# Supplementary Note: Substitutions in a 65-residue minibinder against a HicB-like antitoxin domain

The target is the HicB-like antitoxin of toxin-antitoxin system domain-containing protein from Dubosiella.

Target sequence: MKKLVYPAEFVKQDDGSYLVFFVDIPQCMTEGKDLPNALYMAEDCLKTWAQAMVDDGLSLPTATSGENAKPTKGGFISLATAELKDSKPVIKSVSLPHWMADEAAKAHLSLSGVLQEALSQKLSM

Starting minibinder sequence: MSRVTRFIIRNVMRIAQRAAEEGNIPKLRTFLKLLREREPSLSPEVQRAVERALRGHPRIRAVLQ

All structures here are computed, and each change in binding is a structure prediction model's judgement of the variant's interface, not a laboratory measurement.

## 1. S41Q

The first variant carries S41Q, near the end of the binder's second helix. In the starting design, which serves as the first incumbent, S41 packs against P26 in a target loop. Predicted affinity is essentially unchanged, and the incumbent stays. Q41 still rests on target P26, and binder F7 additionally reaches target C28. The longer polar side chain probably adds little because it meets the same proline that serine already touched.

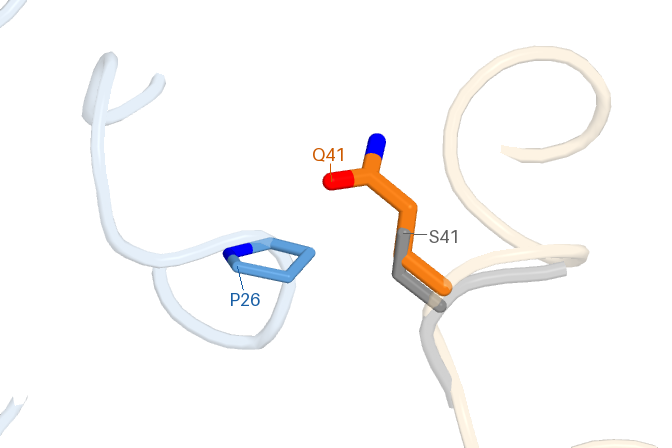
Close-up of S41Q beside target residue P26, with the old side chain in gray, the new one in orange and the target's residues in blue. Throughout, dashed lines are the polar contacts of just the one model drawn; the text counts only contacts that most of the models share.

## 2. I15L

I15 lies on the first helix, where it packs against T30 and E31 on a target strand. The substitution I15L exchanges it for an isomer of the same size and polarity. Predicted affinity decreases sharply, so the incumbent is retained. L15 keeps both neighbors and also touches target M29, but changes appear elsewhere: binder R3 loses its salt bridge with target D55, K27 loses its hydrogen bond to S17, and T30 of the binder no longer packs on L19. The contacts at position 15 itself do not explain the size of the drop. The altered branching of the side chain may matter, though this is only an inference.

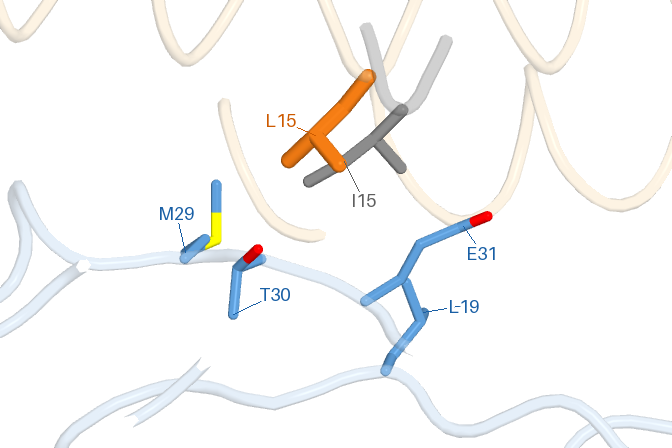
Close-up of I15L with target residues L19, M29, T30 and E31.

## 3. R14Y/N24H

This variant combines two substitutions. R14, on the first helix, hydrogen-bonds to target T30; N24, in the loop between the helices, hydrogen-bonds to target D15. R14Y brings in an aromatic ring and N24H a different polar ring. Predicted affinity decreases, and the incumbent stands. Y14 now packs on target E31 and M41, while H24 packs on D15, so both original hydrogen bonds are gone. Binder L35 also loses M29, and L42 loses P26. Lost polar pairing is a plausible cause, but the two substitutions cannot be separated.

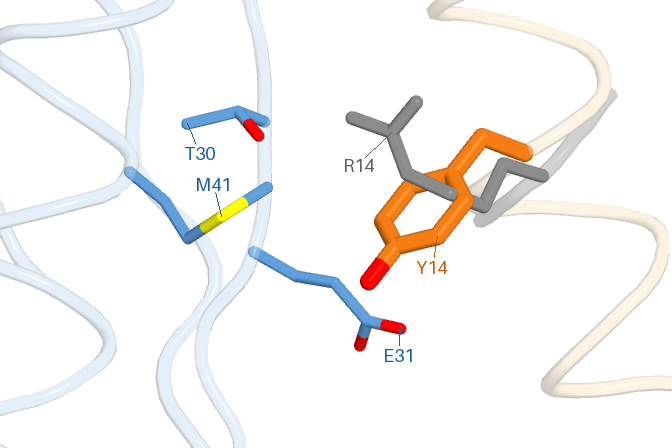
Close-up of R14Y with target residues T30, E31 and M41.

## 4. L42F

L42 sits in the loop that follows the second helix, packed against target P26 and Q27. L42F replaces its branched aliphatic side chain with an aromatic ring. Predicted affinity increases, and the L42F variant becomes the incumbent. F42 touches the same target residues as before, while binder F7 gains contact with C28. The likely reason is size: a flat, larger hydrophobic ring can cover more of the proline surface than leucine does.

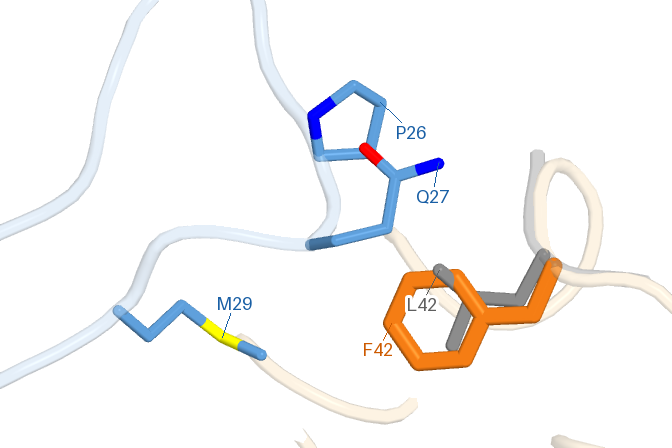
Close-up of L42F with target residues P26, Q27 and M29.

## 5. R3S/N11Q

Both substitutions fall on the first helix. In the incumbent, R3 forms salt bridges with target D55 and D56 and packs on D55, while N11 makes only slight contact with M29 and C45. R3S removes a long, positively charged side chain; N11Q lengthens a polar one. Predicted affinity increases, and R3S/N11Q is carried forward on top of L42F. S3 packs on target A52, and the binder's backbone at positions 3 and 4 now hydrogen-bonds to D56. Q11 remains a light contact, now also near T30. Binder I15 gains M29, whereas L35 loses it. The small serine may let the start of the helix approach D56 more closely, which would offset the lost salt bridges, but the share owed to N11Q is unknown.

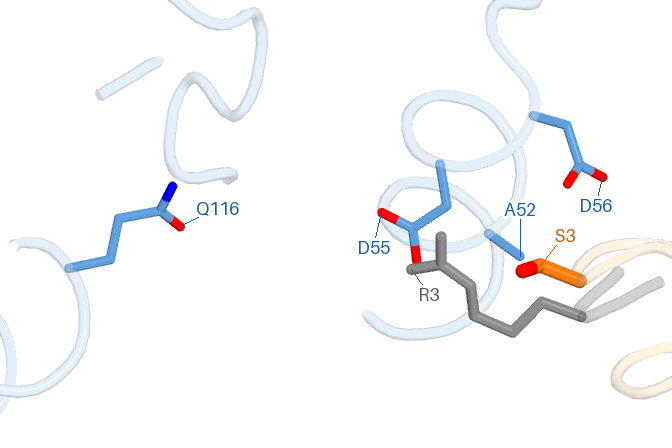
Close-up of R3S with target residues A52, D55, D56 and Q116.

## 6. E22S

E22, toward the end of the first helix, lies close to target D15, and both carry negative charge. E22S removes the binder's charge. Predicted affinity is much the same, and the incumbent is kept. S22 makes no lasting contact with the target. The original like-charge pairing was probably a weak penalty, since relieving it brings no visible gain.

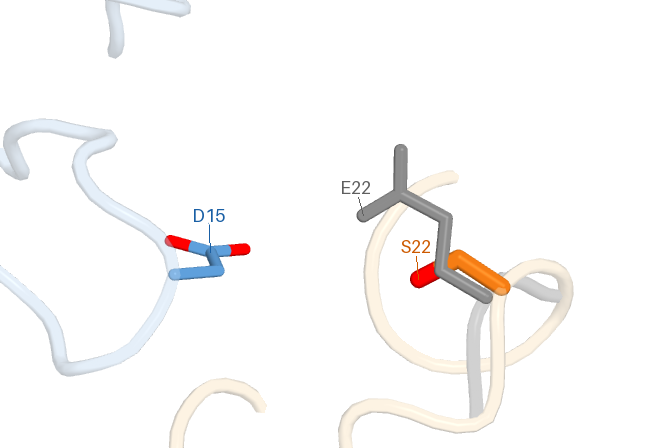
Close-up of E22S with target residue D15.

## 7. F7Y/I15M

In the incumbent, F7 packs among target residues C28, C45, T48 and W49, and I15 packs on M29, T30 and E31. F7Y adds a hydroxyl to the aromatic ring; I15M swaps a branched side chain for a longer, flexible one. Predicted affinity falls steeply, leaving the incumbent in place. Y7 hydrogen-bonds to the backbone of C45 and still packs on T48 and W49, but loses C28. M15 keeps M29 and T30 but not E31. On the second helix, K27, T30 and F31 all lose target L19, though L34 gains it. The added polar group may suit this largely hydrophobic patch poorly, yet the pair does not show which substitution does the harm.

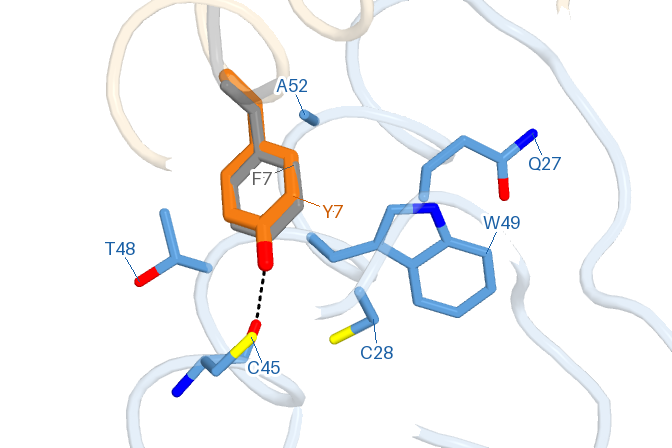
Close-up of F7Y with target residues Q27, C28, C45, T48, W49 and A52.

## 8. K27Y/R38Y

Two basic residues of the second helix become tyrosine. K27 forms a salt bridge with target E31, hydrogen-bonds to S17, and packs on Q13 and L19. R38 packs on F21, P26 and M29, and its side chain hydrogen-bonds to the backbone of F22, I25 and P26. The result is a large decrease in predicted affinity, and the incumbent remains. Y27 keeps its packing and hydrogen-bonds to E31, but the salt bridge and the S17 bond vanish. Y38 retains only the backbone bond to F22, and packs on F21, P26 and K73. Binder E37 also loses its salt bridge with K73. Loss of positive charge opposite E31 is a reasonable partial explanation.

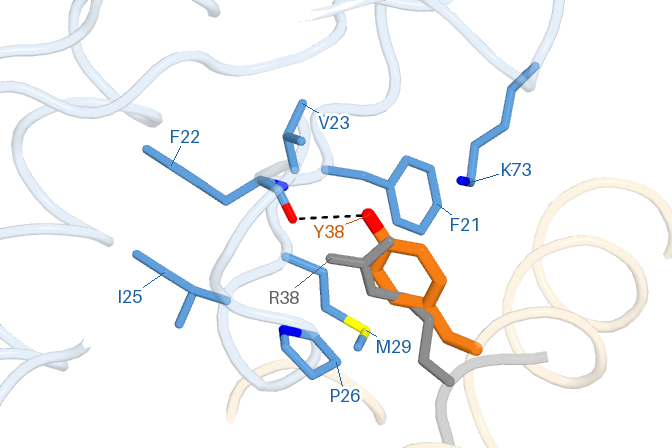
Close-up of R38Y with target residues F21, F22, V23, I25, P26, M29 and K73.

## 9. I15R

Position 15 is changed again, this time alone. I15 still packs on target M29, T30 and E31 in the incumbent; I15R puts a long, charged side chain there. Predicted affinity drops heavily, and the incumbent is not replaced. R15 packs on and hydrogen-bonds to T30, but its contacts with M29 and E31 disappear. Binder R18 loses its salt bridge with E31, and N24 its hydrogen bond to D15. Charge probably fits badly where a hydrophobic side chain had covered M29.

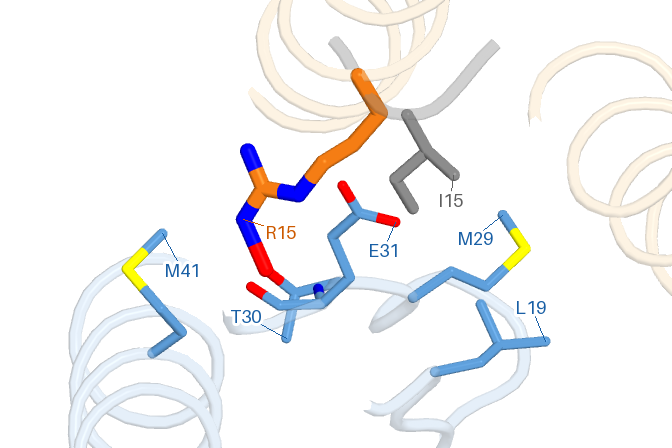
Close-up of I15R with target residues L19, M29, T30, E31 and M41.

## 10. R18K/T30V

R18, on the first helix, packs on target E31 and forms a salt bridge with it. The binder's T30, on the second helix, packs on L19. R18K preserves positive charge, and T30V exchanges a polar side chain for a hydrophobic one of similar size. Predicted affinity barely moves, so the incumbent is unchanged. K18 keeps both the packing and the salt bridge, and V30 still packs on L19. Conserved charge and size probably account for the neutral result.

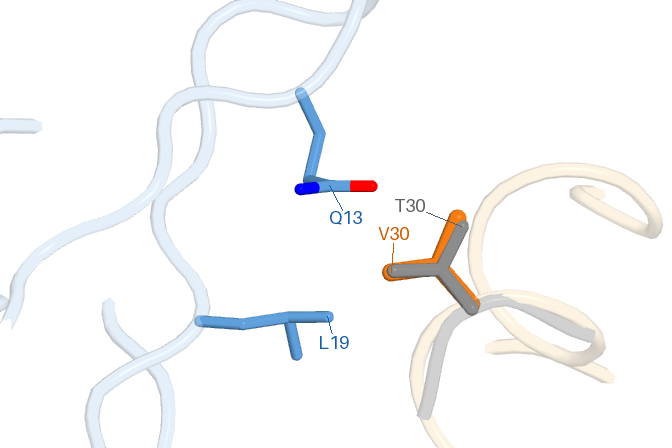
Close-up of T30V with target residues Q13 and L19.

## 11. R38N/P40K

R38 has the same broad set of contacts as before: packing on target F21, P26 and M29, and side-chain hydrogen bonds to the backbone of F22, I25 and P26. P40, nearby on the same helix, has no lasting contact. R38N shortens and neutralizes the first; P40K adds a positive charge at the second. Predicted affinity increases, and the variant becomes the incumbent. N38 keeps only P26, through packing and a hydrogen bond to its backbone, and K40 still touches nothing steadily. Binder F31 gains F21, L35 gains M29, and S3 gains a side-chain hydrogen bond to D56, while E37 loses its salt bridge with K73. The contacts do not clearly explain the gain, and neither substitution can be credited alone.

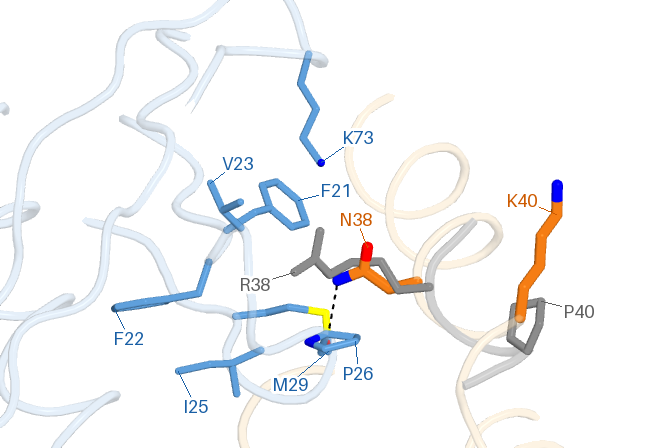
Close-up of R38N and P40K with target residues F21, F22, V23, I25, P26, M29 and K73.

## 12. F7S/R18T

F7 again packs on target C28, C45, T48 and W49, and R18 holds a salt bridge with E31. F7S and R18T replace them with small, neutral, polar side chains. Predicted affinity decreases severely, and the incumbent holds. S7 only grazes T48, W49 and A52, T18 only grazes E31, and Q11 loses its hydrogen bond to the backbone of M29. Serine is likely too small to fill the space of the aromatic ring, although the lost salt bridge may contribute.

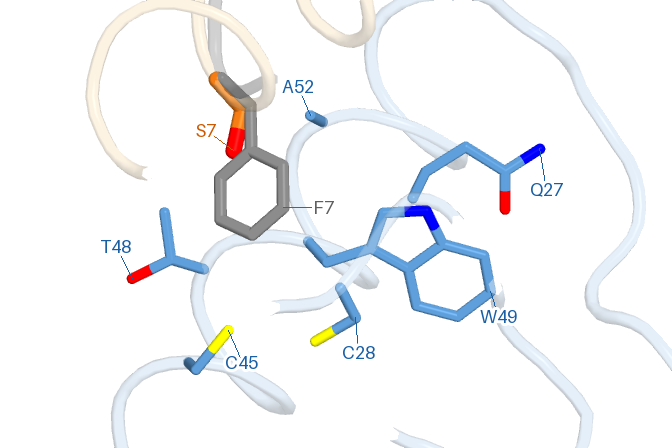
Close-up of F7S with target residues Q27, C28, C45, T48, W49 and A52.

## 13. Q11E/T30Y

The Q11 side chain hydrogen-bonds to the backbone of target M29, while the binder's T30 lies only lightly against Q13 and L19. Q11E introduces negative charge, and T30Y a large aromatic ring. Predicted affinity declines by a wide margin; the incumbent stays. E11 hydrogen-bonds to target T30 instead, and Y30 packs on V11, Q13 and L19. Those new contacts come with losses: F31 leaves F21, and N38 loses P26 altogether. The bulk of tyrosine may disturb the second helix's fit, but the effect of Q11E is not isolated.

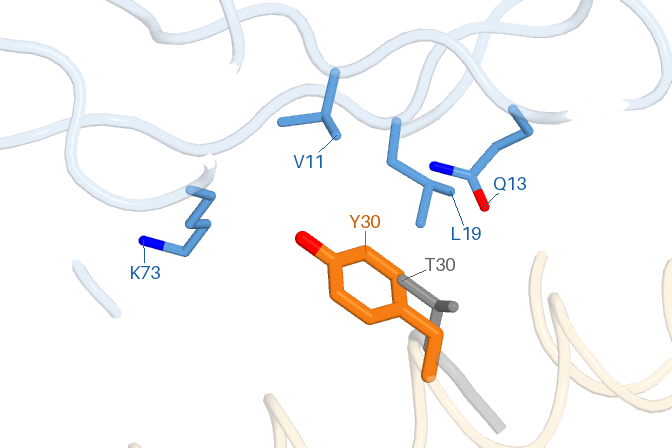
Close-up of T30Y with target residues V11, Q13, L19 and K73.

## 14. I8L

I8, on the first helix, packs on target Q27. I8L keeps size and hydrophobicity while changing the branching. Predicted affinity is practically level, and the incumbent remains. L8 packs on Q27 just as isoleucine did, and binder V4 now touches Q27 too. Similar hydrophobic bulk is probably enough at this position.

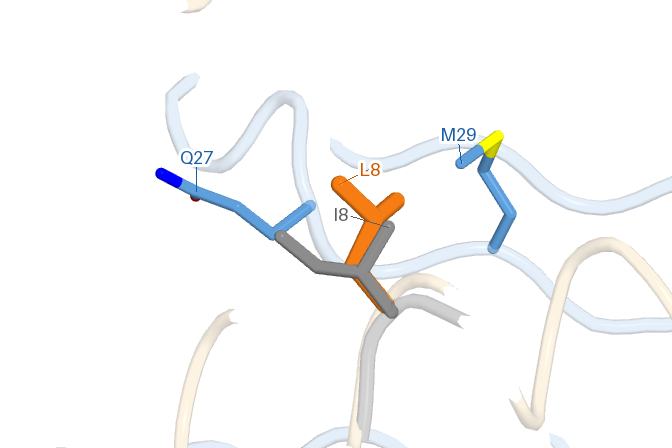
Close-up of I8L with target residues Q27 and M29.

## 15. I8K/Q11L

Here polarity is exchanged in both directions. I8, packed on target Q27, becomes lysine; Q11, hydrogen-bonded to the backbone of M29, becomes leucine. Predicted affinity decreases greatly, and the incumbent persists. K8 still packs on Q27 and hydrogen-bonds to the backbone of P26, while L11 packs on M29 without the former hydrogen bond. Binder V4 loses A52. The lost polar contact at position 11 may contribute, but the contacts do not settle which substitution matters more.

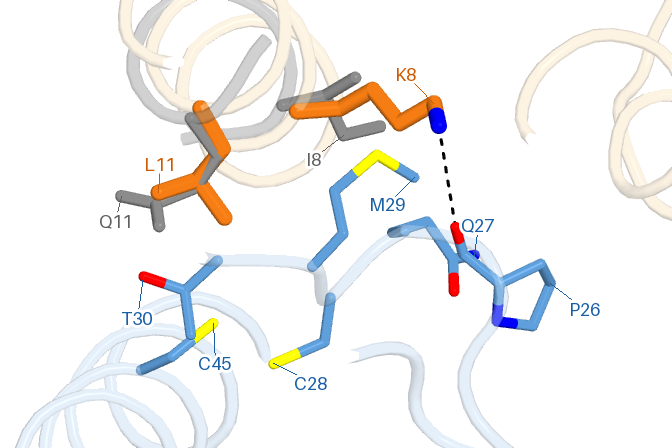
Close-up of Q11L and I8K with target residues P26, Q27, C28, M29, T30 and C45.

## 16. V4W

V4, near the start of the first helix, packs on target A52 and M53, and its backbone hydrogen-bonds to D56. V4W introduces the largest natural side chain. Predicted affinity plunges, and the incumbent is retained. W4 packs on M53 and L58 but loses A52 and D56, and neighboring S3 loses its contacts with the same two residues. The indole is probably too bulky for the close approach that valine permits.

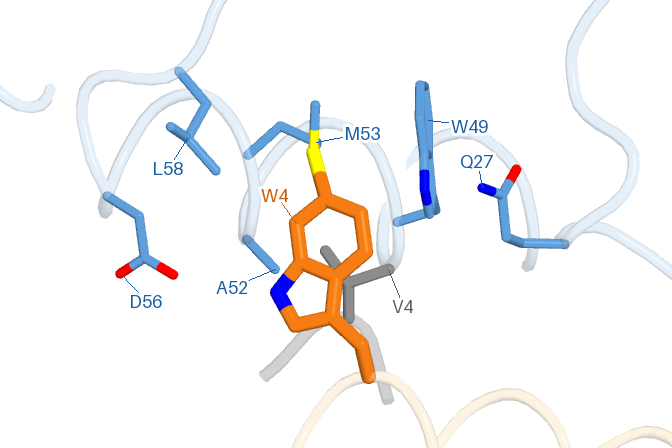
Close-up of V4W with target residues Q27, W49, A52, M53, D56 and L58.

## 17. K27E/F31V

K27 packs on target Q13, hydrogen-bonds to S17 and forms a salt bridge with E31. F31, also on the second helix, packs on F21 and M29. K27E reverses charge, and F31V trims an aromatic ring to a small aliphatic group. Predicted affinity decreases drastically, and the incumbent is unchanged. E27 sits near D15, a like charge, and V31 makes only faint contact with Q13 and L19. Charge repulsion and lost hydrophobic cover are both likely contributors, in unknown proportion.

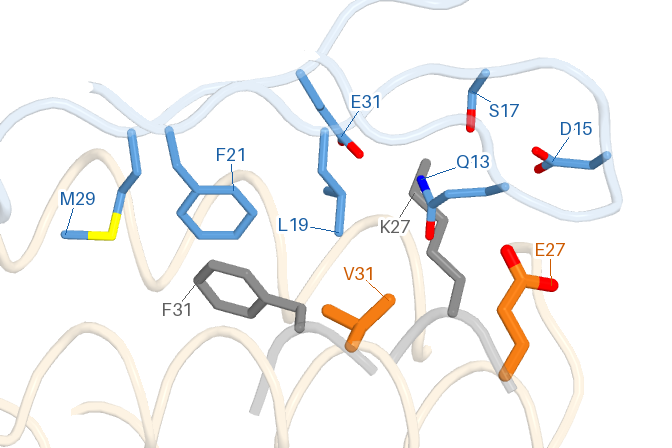
Close-up of K27E and F31V with target residues Q13, D15, S17, L19, F21, M29 and E31.

## Final design

The best design overall is the R38N/P40K variant, which carries L42F, R3S, N11Q, R38N and P40K together. Its predicted affinity is far higher than that of the starting design, and its predicted interface is confident.

Final minibinder sequence: MSSVTRFIIRQVMRIAQRAAEEGNIPKLRTFLKLLRENEKSFSPEVQRAVERALRGHPRIRAVLQ

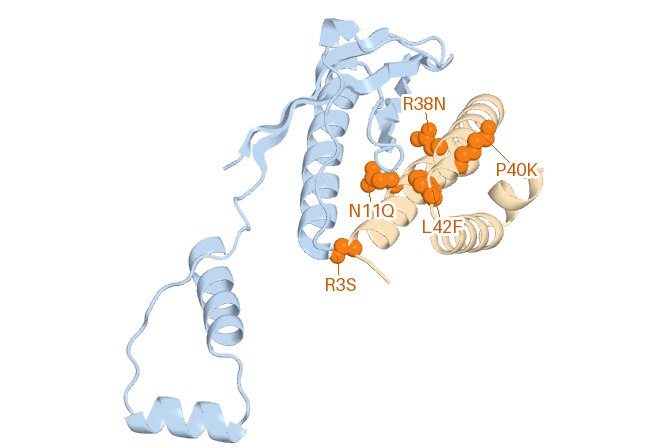
The whole final complex, with the target in pale blue, the binder in pale orange and the side chains that differ from the start as orange spheres.

## What this target wants from a binder

The predictions favor a hydrophobic first-helix face with a small, closely fitting start. Position 15 is the most exacting: isoleucine covers target M29, T30 and E31, and leucine or arginine alone costs much predicted affinity. Position 4 favors valine over bulky tryptophan. Phenylalanine at position 7 suits the patch around C28, C45, T48 and W49; tyrosine and serine both accompany large losses, though always with a second substitution. Position 8 accepts isoleucine or leucine, while lysine there is doubtful.

Positive charge is favored opposite E31. Lysine at position 27 is the best choice tried, and arginine or lysine appears to serve at 18, although the unfavorable changes at both positions came in pairs. Glutamine at 11 looks preferable to glutamate or leucine, with the same caution. Near P26, phenylalanine at 42 is a clear predicted gain, while serine or glutamine serves equally at 41. Serine at 3 and asparagine at 38 belong to favorable pairs, so their separate value is unproven.

What to avoid is bulk at position 4, charge at position 15, and negative charge near D15 at position 27, this last with less certainty. More contacts at one residue do not guarantee a gain: several variants add local packing yet lose contacts elsewhere and fall in predicted affinity.